Side-chain replacements in a minibinder against endoribonuclease YbeY

A single tyrosine stands on a helix at the binding site of YbeY, an endoribonuclease from Gammaproteobacteria. The site also takes in strands, loops and a group of histidines. The binder is a 63-residue miniprotein with three helices. All structures and binding effects here are computed with a model rather than measured.

Target sequence: MVIRDLEVQRIIDSSLLPSDEELQFWVEKALVDYQQDTEILIRIVDTHEITDLNEQYRHKQGPTNILSFPFEVPEGIEGINLLGDLVVCAEVLQQEAIMQNKTLKDHWAHIIIHGILHLIGFDHGNEAEALEMEAKEVDLLHQLNIDNPYQEKEING

Starting binder: MEHLNLKEYTPEQIAILMIFYYRDFSLTEAHKTGIELMKKQGLSEEKIKEVKEEYMKMFKPKR

Each round alters the parent sequence, meaning the best design so far. Replacement positions always refer to the binder.

1. What follows from combining F to Y at position 20 with R to N at position 63? Binder F20, in helix 1, rests against target I77 and I80. The terminal R63 lies near the target's like-charged R58, hydrogen-bonds to its T64, and makes backbone hydrogen bonds with its H114, H118 and H124. Predicted binding is reduced, and the parent sequence stays. The variant cannot be placed reliably, and this round cannot separate the two replacements.

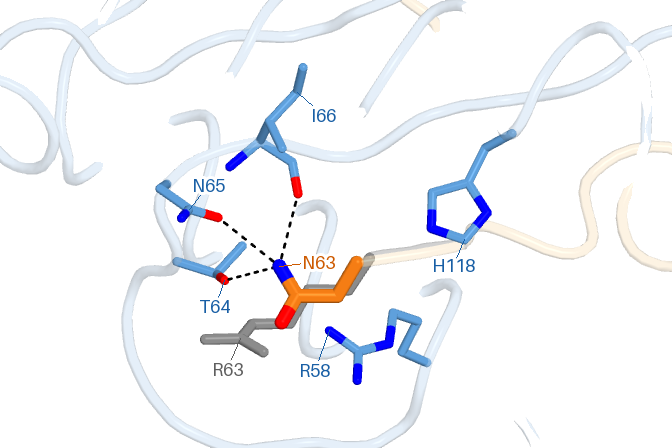
R to N at position 63, with the old side chain gray, the new one orange, and target R58, T64, N65, I66 and H118 blue. Throughout, dashed lines are the polar contacts of just the one model drawn; the description keeps to bonds found in a majority of the models.

2. What does F to Y at position 20 do alone, beside target I77 and I80? It is disfavored by the calculation and set aside, again without a dependable pose. Tyrosine adds only a hydroxyl, so a plausible inference is that a polar group is costly next to isoleucine side chains, which cannot hydrogen-bond to it.

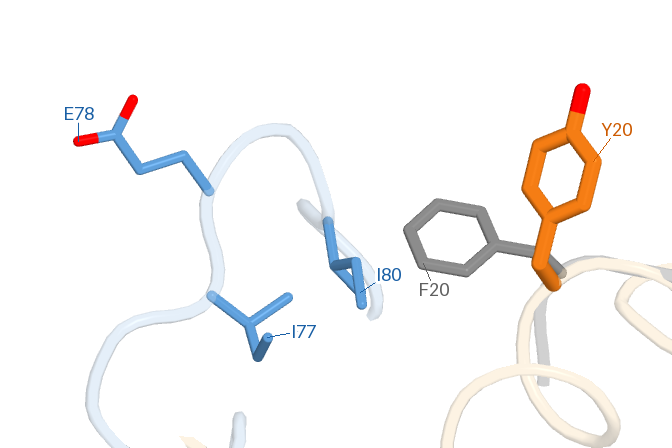
F to Y at position 20, laid onto the earlier design's pose, with target I77, E78 and I80.

3. How does I to F at position 16 fare together with R to Q at position 63? Binder I16, in helix 1, touches target I77, while R63 sits by target R58, T64 and the histidines. The pair is expected to enhance affinity and enters the parent sequence. In a shifted pose, F16 spreads across target E72, V73, P74, I77, I80 and L82, and binder E12 and Q13 reach the same loop. Q63 hydrogen-bonds to target T64 and N65. Fuller nonpolar packing or relief of charge repulsion could be responsible, but neither is tested alone here.

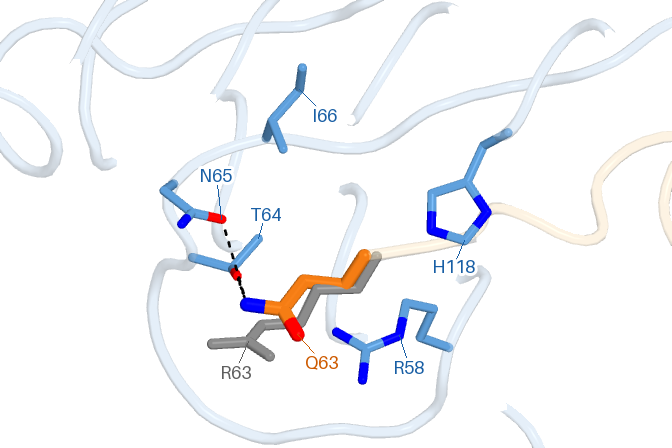
R to Q at position 63, with target R58, T64, N65, I66 and H118.

4. What is the effect of Q to N at position 63, which shortens the side chain bonded to target T64 and N65? Predicted binding is essentially unchanged, so glutamine stays. Asparagine keeps those hydrogen bonds and the backbone bonds to the histidines, while also touching target R58 and bonding to the backbone of target I66. The added contacts bring no evident benefit.

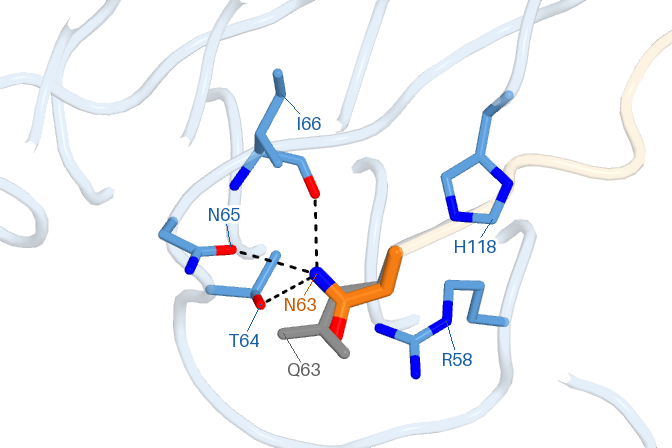
Q to N at position 63, with target R58, T64, N65, I66 and H118.

5. What happens with F to I at position 16 plus R to I at position 23? F16 covers the target's nonpolar loop. R23, in a binder loop, forms a salt bridge with target D85, touches its L41 and has a backbone hydrogen bond with its Q9. The variant is inferior by the score and is dropped. The pose moves, leaving I16 with only target P74 and I23 grazing target E39. Lost packing and lost charge pairing may both contribute.

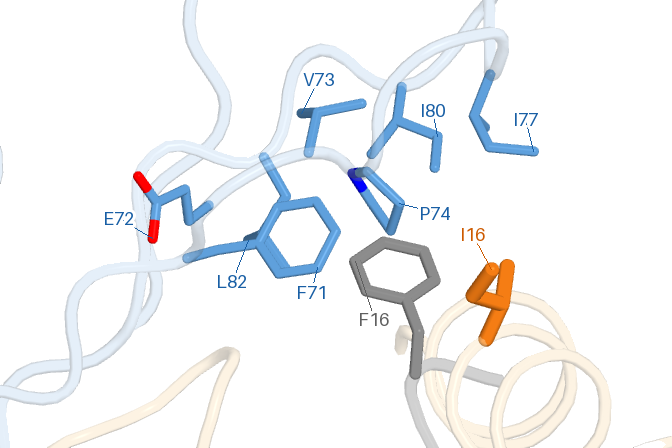
F to I at position 16, with target F71, E72, V73, P74, I77, I80 and L82.

6. How does R to H at position 23 compare, given arginine's contacts with target Q9, L41 and D85? This replacement is predicted to destabilize the complex, and arginine remains. Histidine hydrogen-bonds to target E39 and meets target L82, but the salt bridge disappears, as do the loop contacts of binder E12 and Q13. A long, positively charged side chain probably suits this acidic neighborhood better than a shorter, mostly neutral one.

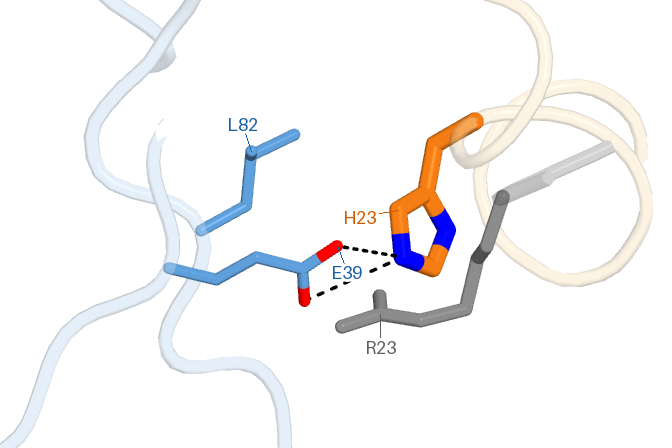
R to H at position 23, with the old binder laid onto the new pose beside target E39 and L82.

7. What comes of V in place of the ring lying across target P74, I77 and their neighbors, that is, F to V at position 16? The replacement is expected to reduce affinity and is not kept. The binder shifts, valine reaches only target I77, and binder E12 and Q13 lose hold of the loop. With position 16 now isolated, the likely explanation is that a small branched side chain covers too little of this broad patch.

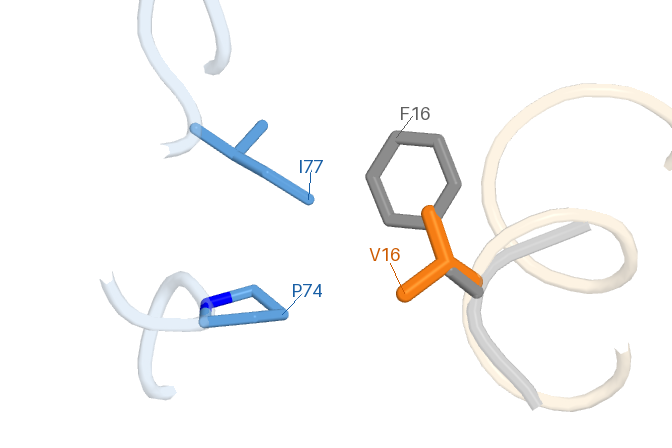
F to V at position 16, with the old binder laid onto the new pose beside target P74 and I77.

8. How does the design respond to Q to M at position 13? This helix 1 glutamine hydrogen-bonds to the backbone of target E75 and leans on target I77. Predicted binding is greatly reduced, and the parent sequence stands. No trustworthy pose emerges, so the reason must be inferred: methionine has a similar length but cannot donate a hydrogen bond as the amide can.

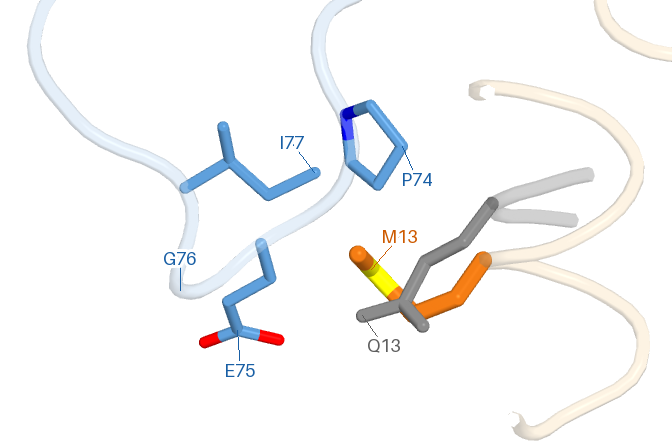
Q to M at position 13, with target P74, E75, G76 and I77.

9. What results from Q to I at position 63, where the amide bonds to target T64 and N65? The calculation rates the two about equally, and glutamine is retained. Isoleucine gives up those bonds and rests against target R58, while the backbone bonds to target H114, H118 and H124 persist. The terminus therefore seems to be held mainly through its backbone.

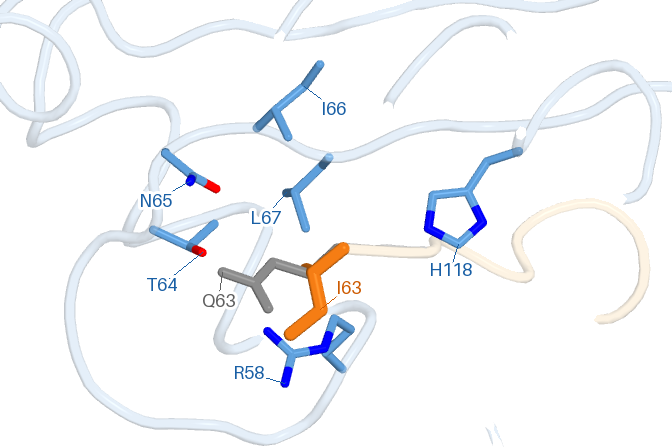
Q to I at position 63, with target R58, T64, N65, I66, L67 and H118.

10. What about Q to G at position 13, the residue facing target E75 and I77? Glycine is far inferior by the score and is discarded, with no reliable placement of the binder. It offers neither hydrogen bonding nor packing from a side chain, and it may loosen helix 1. Together with the methionine result, this suggests that the glutamine amide matters.

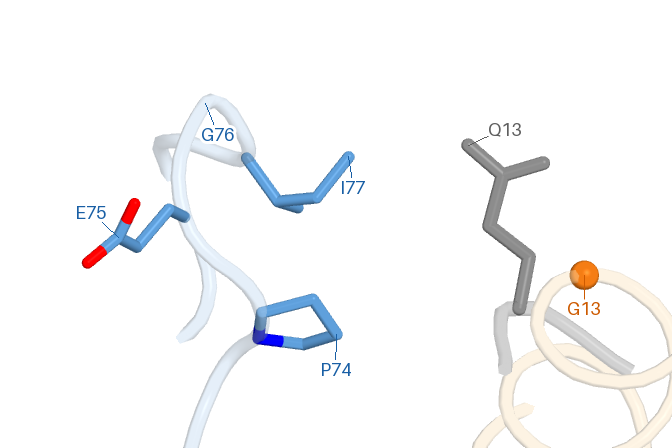
Q to G at position 13, with target P74, E75, G76 and I77.

11. Where does F to Q at position 25 rank, when this loop phenylalanine only brushes target R43? It is favored by the calculation and carried forward. Glutamine makes equally little contact, but binder Y9 now meets target I77, and binder D24 no longer sits close to the like-charged target E7. The contacts at position 25 do not explain the gain, though a polar residue may suit a loosely contacted loop.

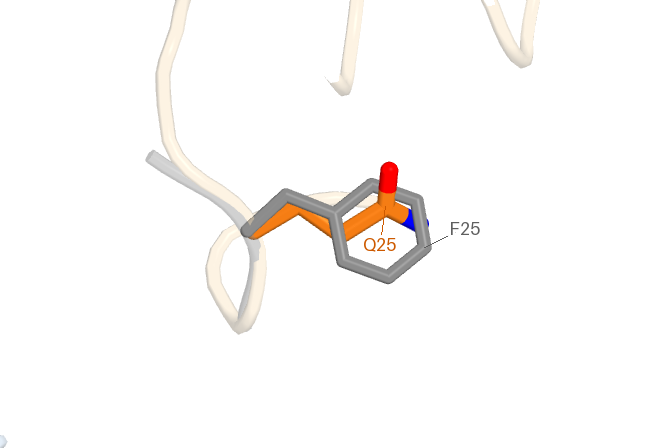
F to Q at position 25, with no target residue near enough to be drawn.

12. What does Y to Q at position 9 mean for a binder loop residue lying against target I77? Predicted binding is reduced, so tyrosine stays. Glutamine finds no consistent contact with the target. The aromatic ring probably gives the isoleucine a nonpolar face that a flexible amide cannot supply.

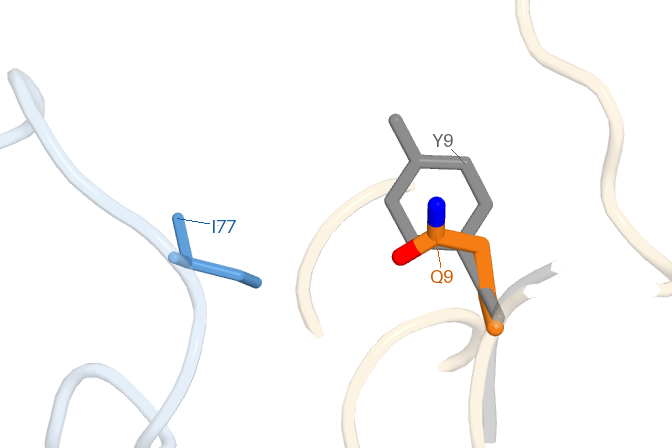
Y to Q at position 9, with target I77.

13. How do L to V at position 27 and P to Y at position 61 act together? L27, in helix 2, touches target L53 and F69, and P61, in the tail, touches target Y57, R58, L67 and F69. The combination is predicted to destabilize the complex and is left behind. V27 trades target F69 for Y57, while Y61 loses target Y57 and hydrogen-bonds to target R58. Either could disturb the fit around these aromatic residues.

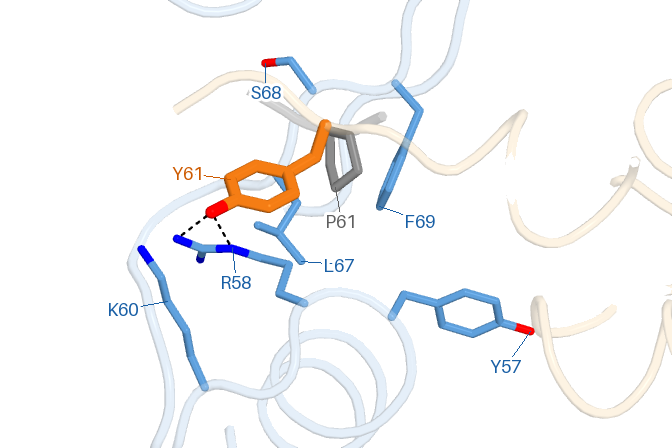
P to Y at position 61, with target Y57, R58, K60, L67, S68 and F69.

14. What follows from F to A at position 59, a loop residue set against target Y57, F69 and F71? Predicted binding is greatly improved, and alanine joins the parent sequence. It still touches target Y57 and F69. Elsewhere, binder D24 gains a backbone hydrogen bond with target R43, binder S26 meets target E49, and binder T28 hydrogen-bonds to target D52. The bulky ring may have kept helix 2 and the preceding loop from settling onto the target.

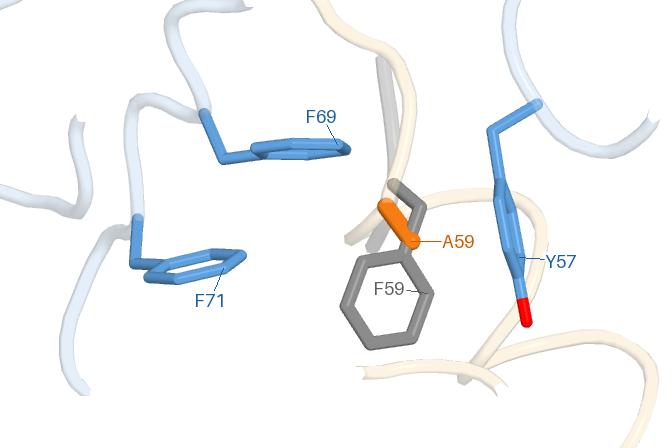
F to A at position 59, with target Y57, F69 and F71.

15. How does K to L at position 62 fare? The tail lysine pairs its backbone with that of target S68, touches target P70 and H118, and forms a salt bridge with target D123. Expected affinity is about the same, and lysine remains. Leucine keeps the backbone pairing and the H118 contact but loses the others. The salt bridge apparently adds little, perhaps because water competes for both charges.

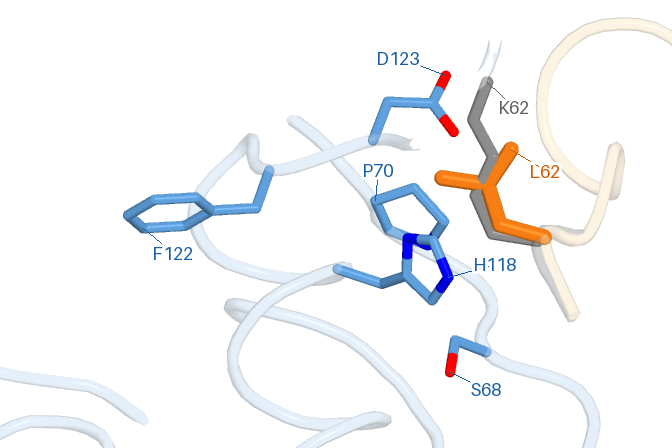
K to L at position 62, with target S68, P70, H118, F122 and D123.

16. What is the effect of E to G at position 12, where helix 1 meets target P74? The calculation shows no clear preference, so glutamate is kept. Glycine scarcely reaches the proline, which suggests that this contact is dispensable, in contrast to those of the neighboring binder Q13.

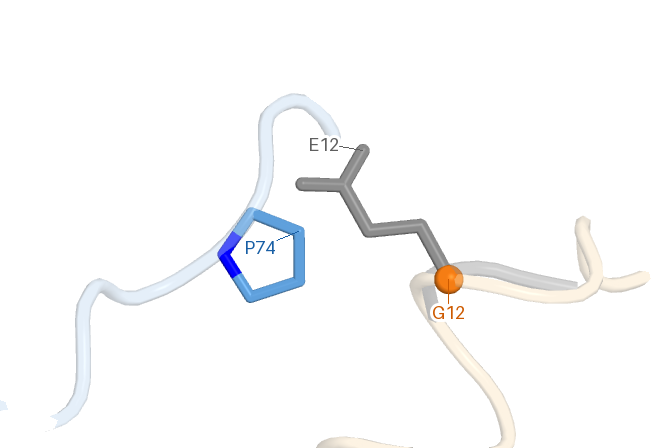
E to G at position 12, with target P74.

The best design overall comes from round 14 and is far superior to the start by the score. It carries I to F at position 16, F to Q at position 25, F to A at position 59 and R to Q at position 63, and its interface is predicted with confidence.

Final binder: MEHLNLKEYTPEQIAFLMIFYYRDQSLTEAHKTGIELMKKQGLSEEKIKEVKEEYMKMAKPKQ

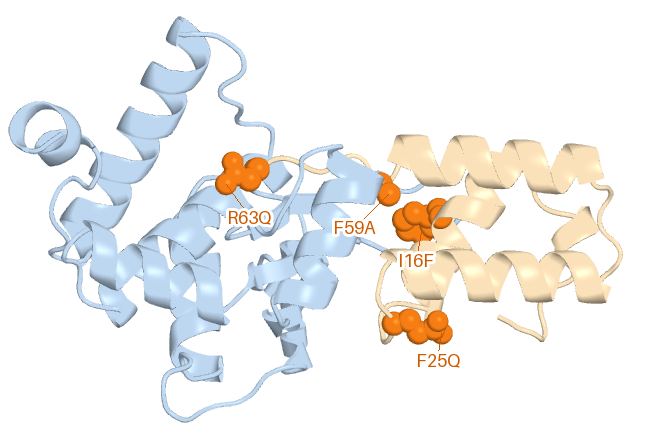
The whole final complex, with the target pale blue, the binder pale orange, and side chains that differ from the start as orange spheres.

Along the target loop from V73 to L82, the predictions favor aromatic cover from binder Y9, F16 and F20, with binder Q13 hydrogen-bonding to the loop's backbone. They disfavor glutamine at position 9, a small branched residue at 16, tyrosine at 20 and, most strongly, methionine or glycine at 13. Near the target's acidic strand residues they prefer arginine at binder position 23, and at the barely engaged position 25 they prefer glutamine to phenylalanine.

Around target Y57 and F69, the predictions strongly favor a small alanine over a bulky phenylalanine at binder position 59. They also support keeping binder L27 and P61, although these are replaced only as a pair. The tail appears to rely on backbone hydrogen bonds with target S68 and the histidine group, leaving latitude in the side chains at binder positions 62 and 63. Position 12 in helix 1 appears similarly tolerant.